The target is the TCA17-like protein from Saccharomycetaceae.

Target sequence: MSLVPCFVSLIDELDKPILIYVPNETENELNDVLKYNVLSNISLDYFESPLITWTSLDTKPLLKSIFQLEGVSVFGMLIKQTGLKIVIGFAQNTLNGGDDELKEIDQIFESVRKIYVRVKCNPLIANGDEISTVESLERKFDELFTSTEVEL

Starting nanobody (VHH) sequence: QVQLQESGGGLVQPGGSLRLSCAASGFSLSLLGVGWFRQAPGKEREFVAASTASGGTTNYADSVKGRFTISTDNAKNTVYLQMNSLNSGDTAVYYCAATHDFLSPYPSPEEYDYWGQGTQVTVSS

Modelled complex:
């Protein structure tokens, strides 16, 4: 995977944050992490916007560009069946606007969605334990977005 | 707060050409799917052309294929419709539309979030 997001945010149907994941967070400045939290919170207004259609009769999840602010392009997906919101930001200087790149953004959303479903539906994490869910998500996102070369 | 404003409509003879422009503000067209629709008096709004945000995938109505071309100038935040070989059937009000669903060149007006006010194209014969 060549494109790495600035942040991945998961928000439940009651607009309660589940997780705001920042790849390589220990290497990011505090101001950047705070910015990503603000951007995630701003995105909630767009899910409620009467100008943007997030619900349809189609069962396919709707991936949309939402806004651009402070050098970040922010995208969103609403999972109609559960009300889950996925918000992912990308640094504008890493985006070329090409067709392959937009398709990679779609693939990242699909990967994040699949990870959430696997963690949420795992009986070993069952009963909705919020802490165990968050830790499992963070581990899976680390595997997805951060990689270490394996020395032979 | 996305706003779309069409221009470039007018009166043209059969076989002539026109280029419509649609200037966008409030969001970058590099992240919006765009489309052109038209409506003749007494008819329903008809799909003309659409493009993904990248411009990598386009969709055209059969009645305009080979004659019309959709394109985008991201530096000017403007989408264009180049119309060639015009005939009387092309007479209509042309509408620019944009959607946050940036990966699909939708032919359905229901998929578009923002609309311009329209520009009249008249092909006199």
């Amino acid at each position: 995977m060549s494109l790495v997001p600035c942040f991945v945010s998961l928000i439940d149907e009651l607009d309660k944050p589940i997780l705001i994941y920042v790849p390589n967070e220990t290497e990011n400045e505090l101001n950047d992490v705070l910015k990503y939290n603000v951007l995630s919170n701003i995105s909630l207004d767009y899910f409620e916007s009467p100008l943007i259609t997030w619900t349809s009769l189609d069962t396919k999840p709707l991936l949309k560009s939402i806004f651009q602010l402070e050098g970040v392009s922010v995208f969103g997906m609403l999972i109609k069946q559960t009300g889950l919101k996925i918000v992912i930001g990308f640094a504008q200087n890493t985006l070329n606007g090409g067709d392959d790149e937009l398709k990679e953004i779609d693939q990242i959303f699909e990967s994040v969605r699949k990870i959430y479903v696997r963690v949420k539906c795992n009986p070993l994490i069952a009963n909705g334990d919020e802490i165990s869910t968050v830790e499992s998500l963070e581990r899976k996102f680390d595997e997805l977005f951060t990689s270490t070369e394996v020395e032979l | 707060q996305v706003q779309l404003q069409e221009s470039g409509g007018g009166l043209v003879q059969p076989g002539g050409s026109l280029r419509l422009s649609c200037a966008a503000s409030g969001f970058s067209l590099s992240l919006l799917g765009v489309g052109w629709f038209r409506q003749a008096p007494g008819k329903e709004r008809e799909f003309v052309a659409a493009s993904t945000a990248s411009g990598g995938t386009t969709n055209y109505a059969d009645s305009v294929k080979g004659r019309f071309t959709i394109s985008t100038d991201n530096a000017k935040n403007t989408v264009y419709l180049q119309m060639n070989s015009l005939n009387s059937g092309d007479t209509a009000v042309y509408y620019c539309a944009a959607t946050h669903d940036f990966l699909s060149p939708y032919p359905s007006p229901e998929e578009y979030d923002y609309w311009g006010q329209g520009t009249q194209v008249t092909v006199s014969s």

Every structure and every change in binding described here is predicted by a computational model, and none is measured.

What happens when the binder takes the replacements F27V in CDR1 and L103I and D113T in CDR3?

Result: The variant scores far below the starting design, which remains the current lead. At the start, binder F27 rests on the target strand at S65, I66 and F67, binder L103 meets the target helix at L102 and D106, and binder D113 grazes the target loop from L51 to T53. The variant cannot be placed reliably, so its contacts are unknown.

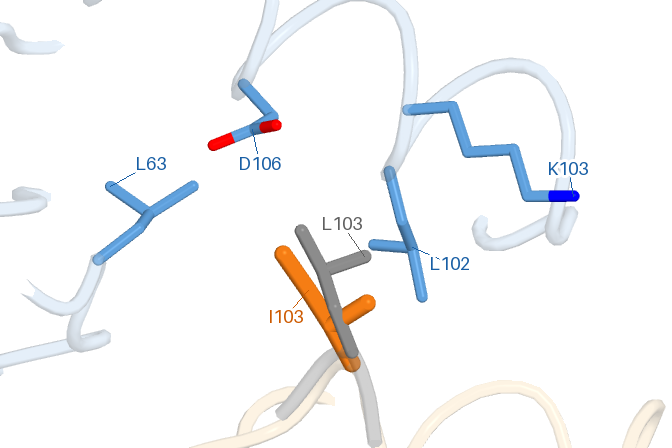
Binder replacement L103I is shown near target L102, K103 and D106, with the old side chain gray, the new one orange and target residues blue. Here and below, any dashes link polar atoms that lie close in one sampled model; a bond that most other predictions lack is treated as absent in the text.

How does the starting design respond to H100G and D113H, both in CDR3?

Result: This pair is expected to help, and it becomes the current lead. G100 gives up histidine's packing against target I52, K64 and S65 but keeps the backbone-to-backbone hydrogen bond with S65, while H113 settles against target L51 and I52. Elsewhere, binder S28 gains a backbone hydrogen bond to target Q68, and binder L31 reaches target L95. Glycine may let the loop lie more easily along the strand, although either replacement could account for the gain.

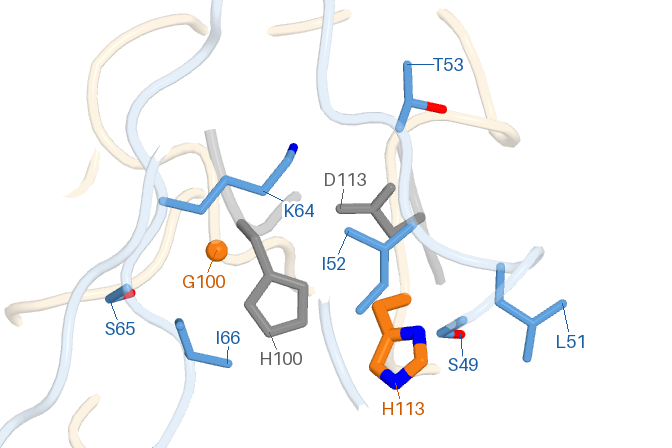
Binder replacements H100G and D113H appear with target L51, I52, K64 and S65.

What follows from S28N and L32F in CDR1, together with H113D in CDR3?

Result: The design scores above the current lead and takes its place. Where leucine only brushed target S65, the larger F32 ring covers S65 and I66. The restored D113 lies against target I52 and K64, pairing its negative charge with that lysine in a salt bridge. N28 loses serine's bond to target Q68, but binder G26 now pairs with the Q68 backbone. Binder V2, in the framework, and Y114 both reach target Y46, while binder F27 leaves target S65, I66 and Q68. With so much rearranged, the credit belongs to the combination.

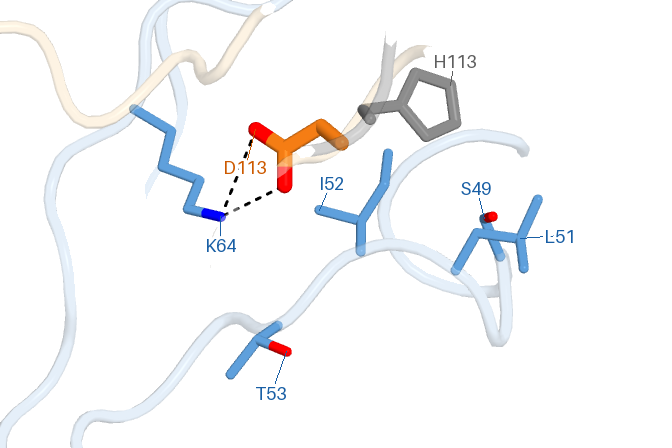
Binder replacement H113D is drawn beside target L51, I52, T53 and K64.

Suppose CDR3 now takes G100N and D113H: which way does the prediction move?

Result: It falls far below the current lead, and no dependable complex emerges. Histidine removes the negative charge facing target K64, and asparagine adds a side chain where the binder backbone meets target S65. H113 was part of an earlier gain, so suspicion leans toward N100, but this step does not separate them.

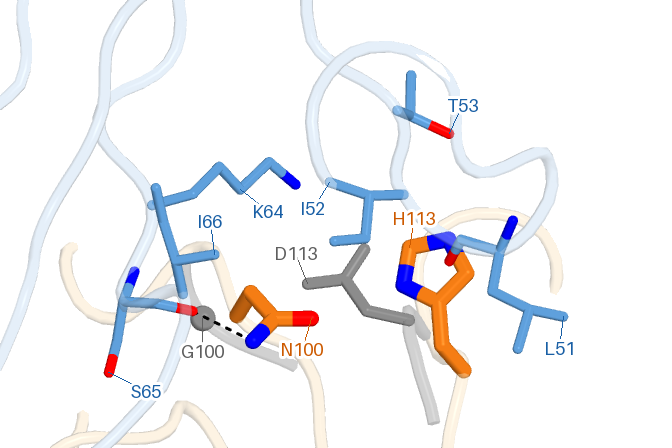
Binder replacements G100N and D113H are shown with target I52, K64, S65 and I66.

What about N28R in CDR1 with G100D in CDR3?

Result: These replacements are expected to hurt badly. In the current lead, N28 only skims target Q68, while G100 bonds to the backbone of target S65. The variant's placement is uncertain, but a charged group may be costly so near paired backbones, where water has little access.

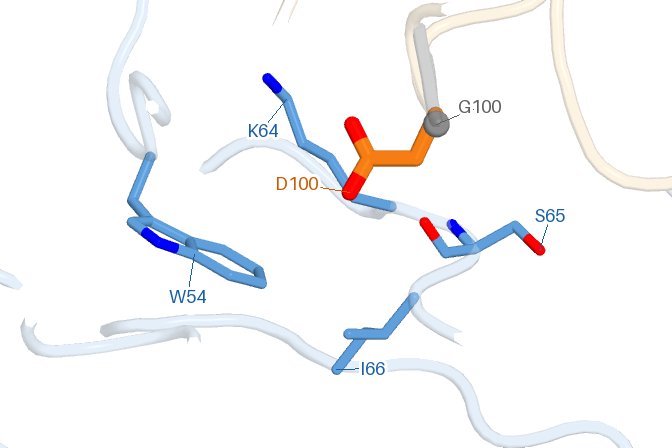
Binder replacement G100D is laid onto the earlier design's pose beside target W54, K64, S65 and I66.

How do two CDR1 replacements, S30L and F32L, fare?

Result: They score far below the current lead. L30 packs against target N96 and G97, where serine hardly reached G97, but L32 keeps only a faint touch on target S65 and loses I66. The binder also loses V2 packing against target Y46, the G26 bond to target Q68 and D113 packing against target K64. This undoes much of what arrived with F32, suggesting that its ring supports the wider arrangement.

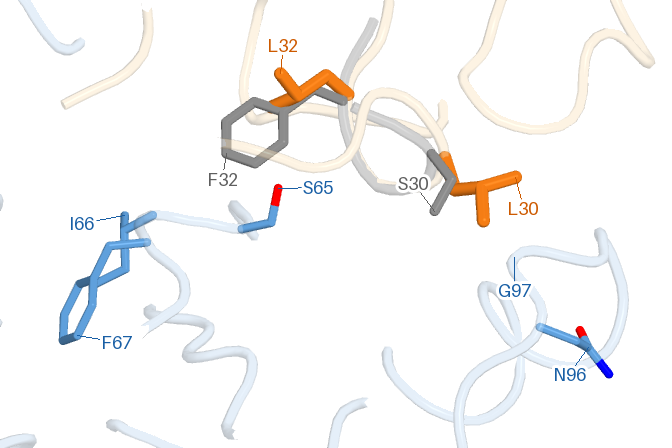
Binder replacements F32L and S30L appear with target S65, I66, N96 and G97.

Where do N28Y in CDR1 and D113W in CDR3 leave the design?

Result: It lands far below the current lead, without a trustworthy position on the target. Tyrosine replaces a residue at the fringe of target Q68. Tryptophan cannot form the salt bridge with target K64 and may be too bulky beside target I52.

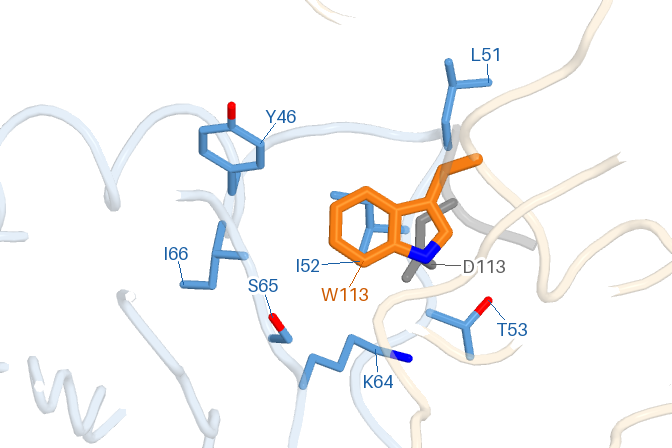
Binder replacement D113W is drawn among target Y46, I52, T53 and K64.

What is the effect of G26V in CDR1 combined with F102I and Y114E in CDR3?

Result: The trio is expected to hurt severely. V26 loses the backbone bond to target Q68. E114 makes no lasting contact, whereas tyrosine lay against target Y46 and I52 and bonded to the I66 backbone. Binder I102 retains phenylalanine's contacts with target L63, F75 and L102, but not S65. New backbone bonds from binder N28 to target Q68 and binder E110 to target T53 apparently cannot compensate, especially as binder V2, F27 and F32 also lose packing.

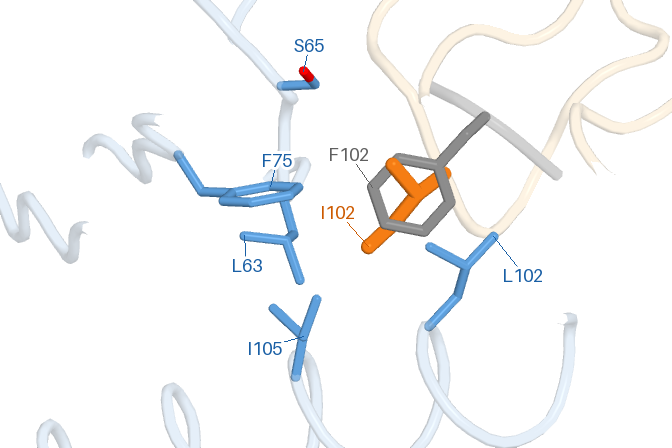
Binder replacement F102I is shown with target L63, S65, F75, L102 and I105.

Do G26Y and L31M, both in CDR1, help or hurt?

Result: They are expected to hurt a great deal. Y26 keeps the backbone pairing with target Q68 and adds packing against L69. M31 keeps leucine's contacts with target S65 and F75 and adds L95. The contacts do not explain this loss.

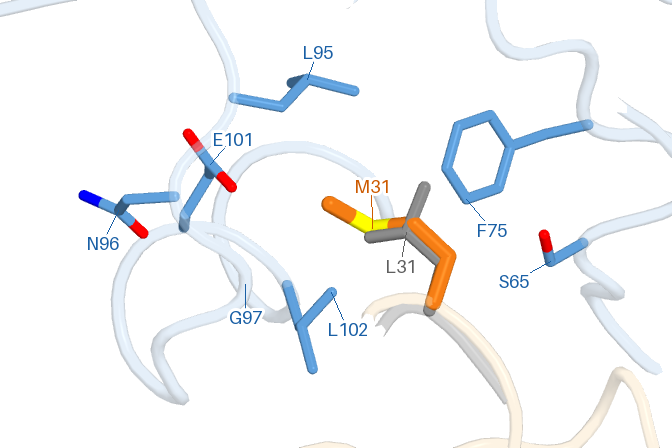
Binder replacement L31M appears near target S65, F75, L95 and L102.

What comes of F102L and D113P in CDR3?

Result: The variant scores far below the current lead, and the model cannot settle on a complex. Leucine offers less surface than phenylalanine to the hydrophobic patch of target L63, F75 and L102. Proline removes the charge facing target K64 and restricts the binder backbone. Either could contribute.

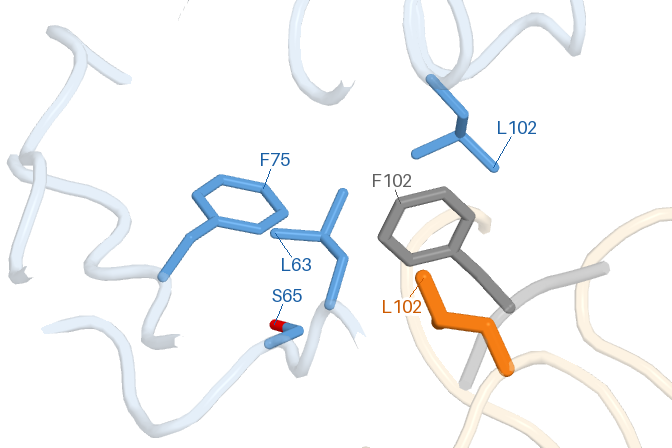
Binder replacement F102L is drawn with target L63, S65, F75 and L102.

How does the binder do with F32E in CDR1 plus T99K and Y114F in CDR3?

Result: This step is expected to hurt sharply, and its interface is unresolved. E32 puts a charge where a ring covered target S65 and I66. K99 may be repelled by target K64, which threonine just grazed. F114 lacks the hydroxyl that presumably bonds to the backbone of target I66.

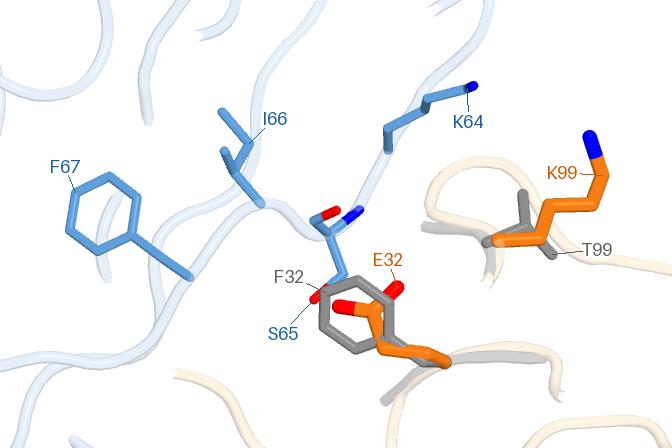
Binder replacements F32E and T99K are laid onto the earlier design's pose beside target K64, S65, I66 and F67.

And if the replacements are S30D in CDR1 and Y114S in CDR3?

Result: The design scores far below the current lead, with no reliable fit. S30 had only a glancing contact with target G97, whereas Y114 engaged target Y46, I52 and I66. Serine is probably too short to span that surface, though the new aspartate may also matter.

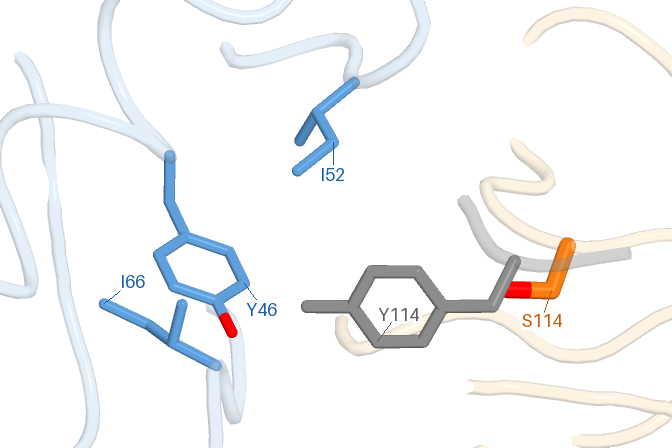
Binder replacement Y114S is shown beside target Y46, I52 and I66.

What do N28S in CDR1, S54R in CDR2 and F102V in CDR3 do together?

Result: They put the design far below the current lead. S28 regains its backbone bond to target Q68, and R54 trades a hydrogen bond with target D99 for one with the N96 backbone, plus packing against N96 and G97. Binder V102 touches only target L102, losing L63, S65 and F75. Binder D101 and L103 gain packing, but V2, G26 and F27 lose contacts. One plausible cause is that valine underfills the hydrophobic patch.

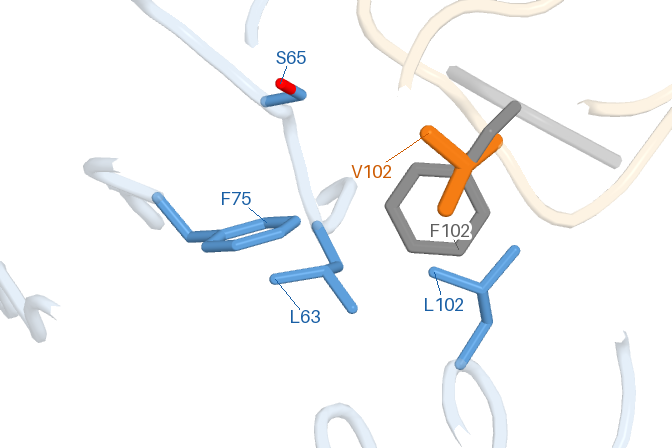
Binder replacement F102V appears with target L63, S65, F75 and L102.

How does S54A in CDR2 perform alongside F102S and Y114S in CDR3?

Result: The combination is expected to hurt greatly and gives no credible placement. Alanine lacks the hydroxyl for bonding to target D99, and the serines remove the rings that met target F75 and Y46. The binder probably loses support at several sites at once.

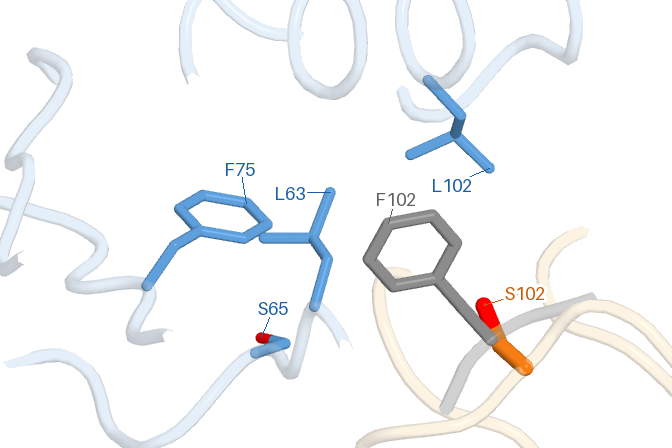
Binder replacement F102S is laid onto the earlier design's pose near target L63, S65, F75 and L102.

What is predicted for S54L in CDR2 with G100Q and Y114M in CDR3?

Result: The variant scores far below the current lead, and its new contacts cannot be read with confidence. Leucine and methionine lack the hydroxyls that likely bond to target D99 and I66, respectively. Glutamine may also disturb the backbone pairing at target S65.

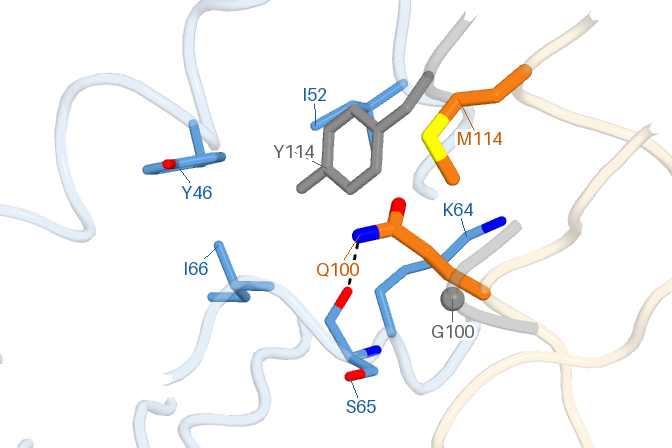
Binder replacements G100Q and Y114M are drawn with target Y46, I52, S65 and I66.

What happens with F102Y and L103G, neighbors in CDR3?

Result: This design scores above the current lead and succeeds it. Binder Y102 still lies against target F75 and L102, gives up L63 and S65, and gains a hydrogen bond to target D106. Position 103 has no stable contact before or after. Tyrosine seems suited to a hydrophobic patch with an acidic rim, although added loop flexibility from glycine could contribute.

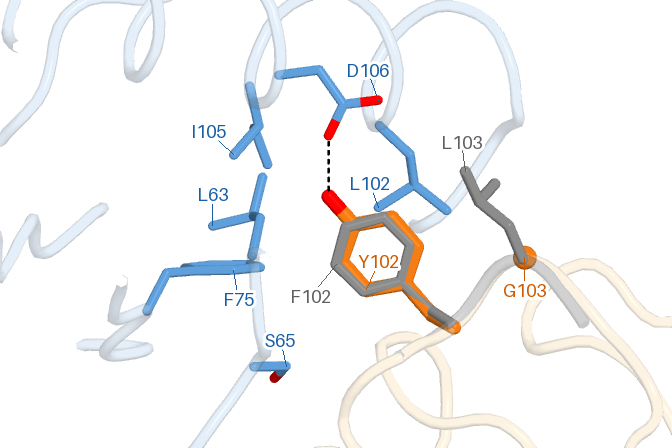
Binder replacements F102Y and L103G are shown with target F75, L102, I105 and D106.

How do Y102M and D113E in CDR3 compare with that design?

Result: They score far below it. Binder M102 keeps the packing against target F75 and L102 but loses the bond to target D106. E113 retains the contact with target I52 and the salt bridge with target K64, yet no longer packs against that lysine. Preserving hydrophobicity and charge is apparently not enough here.

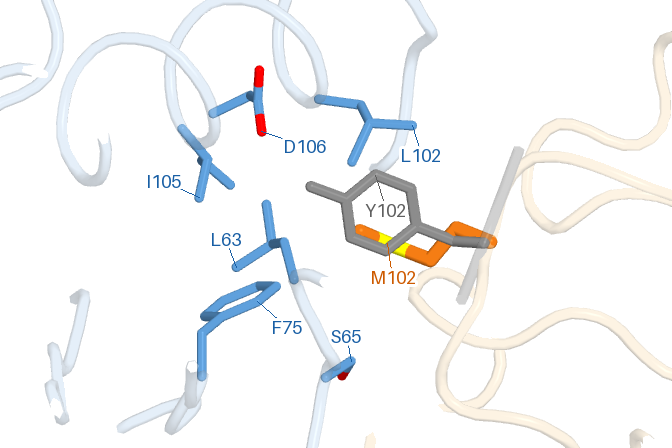
Binder replacement Y102M appears beside target F75, L102, I105 and D106.

What is the outcome of N28T in CDR1 with G100L in CDR3?

Result: The pair is expected to hurt heavily, so the current lead stands. No convincing complex is predicted. Threonine alters a marginal contact with target Q68, while leucine may interfere with the backbone pairing at target S65. The starting histidine did fit there, so size alone is unlikely to be the explanation.

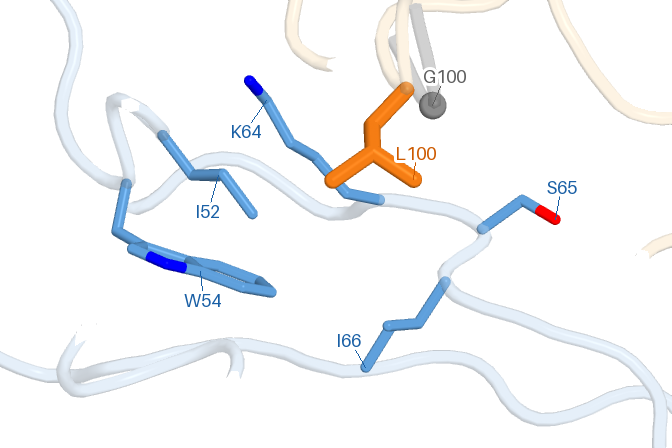
Binder replacement G100L is laid onto the earlier design's pose beside target I52, K64, S65 and I66.

The best design overall carries S28N, L32F, H100G, F102Y and L103G, with position 113 back at its original aspartate. It scores far above the start, and its interface is predicted with confidence.

Final sequence: QVQLQESGGGLVQPGGSLRLSCAASGFNLSLFGVGWFRQAPGKEREFVAASTASGGTTNYADSVKGRFTISTDNAKNTVYLQMNSLNSGDTAVYYCAATGDYGSPYPSPEEYDYWGQGTQVTVSS

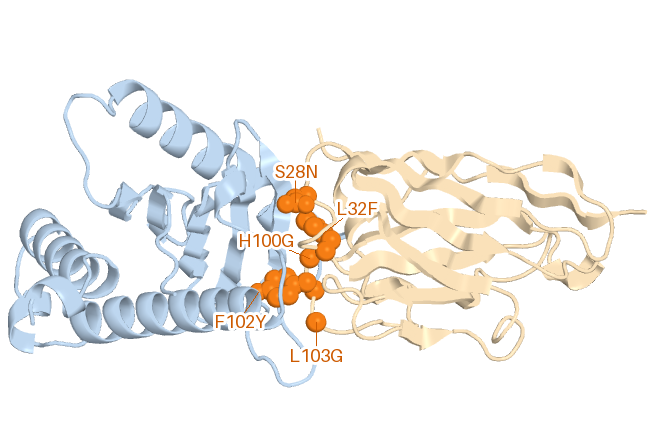
The whole final complex shows the target in pale blue and the binder in pale orange, with side chains that differ from the start as orange spheres.

What, then, does this target want from a binder? The predictions favor backbone hydrogen bonds along its strand, from binder G26 to target Q68 and from binder L31 and G100 to target S65. Around these they favor hydrophobic cover, with binder F27 against target F67, binder F32 over target S65 and I66, and binder L31 against target F75.

Tyrosine is favored where packing and hydrogen bonding are both on offer. Binder Y102 meets target F75 and L102 while bonding to D106, and binder Y114 joins V2 against target Y46 while bonding to the backbone of target I66. Short polar side chains complete the predicted interface, with binder D113 forming a salt bridge to target K64 and binder S54 bonding to target D99.

The predictions disfavor designs that lose the rings at binder positions 32, 102 or 114, replace glycine at 26 or 100, or alter D113 once its salt bridge has formed. Added contacts at the edges do not rescue such designs. Because every step combines replacements, these preferences are inferred from patterns across variants, and none is isolated to a single residue.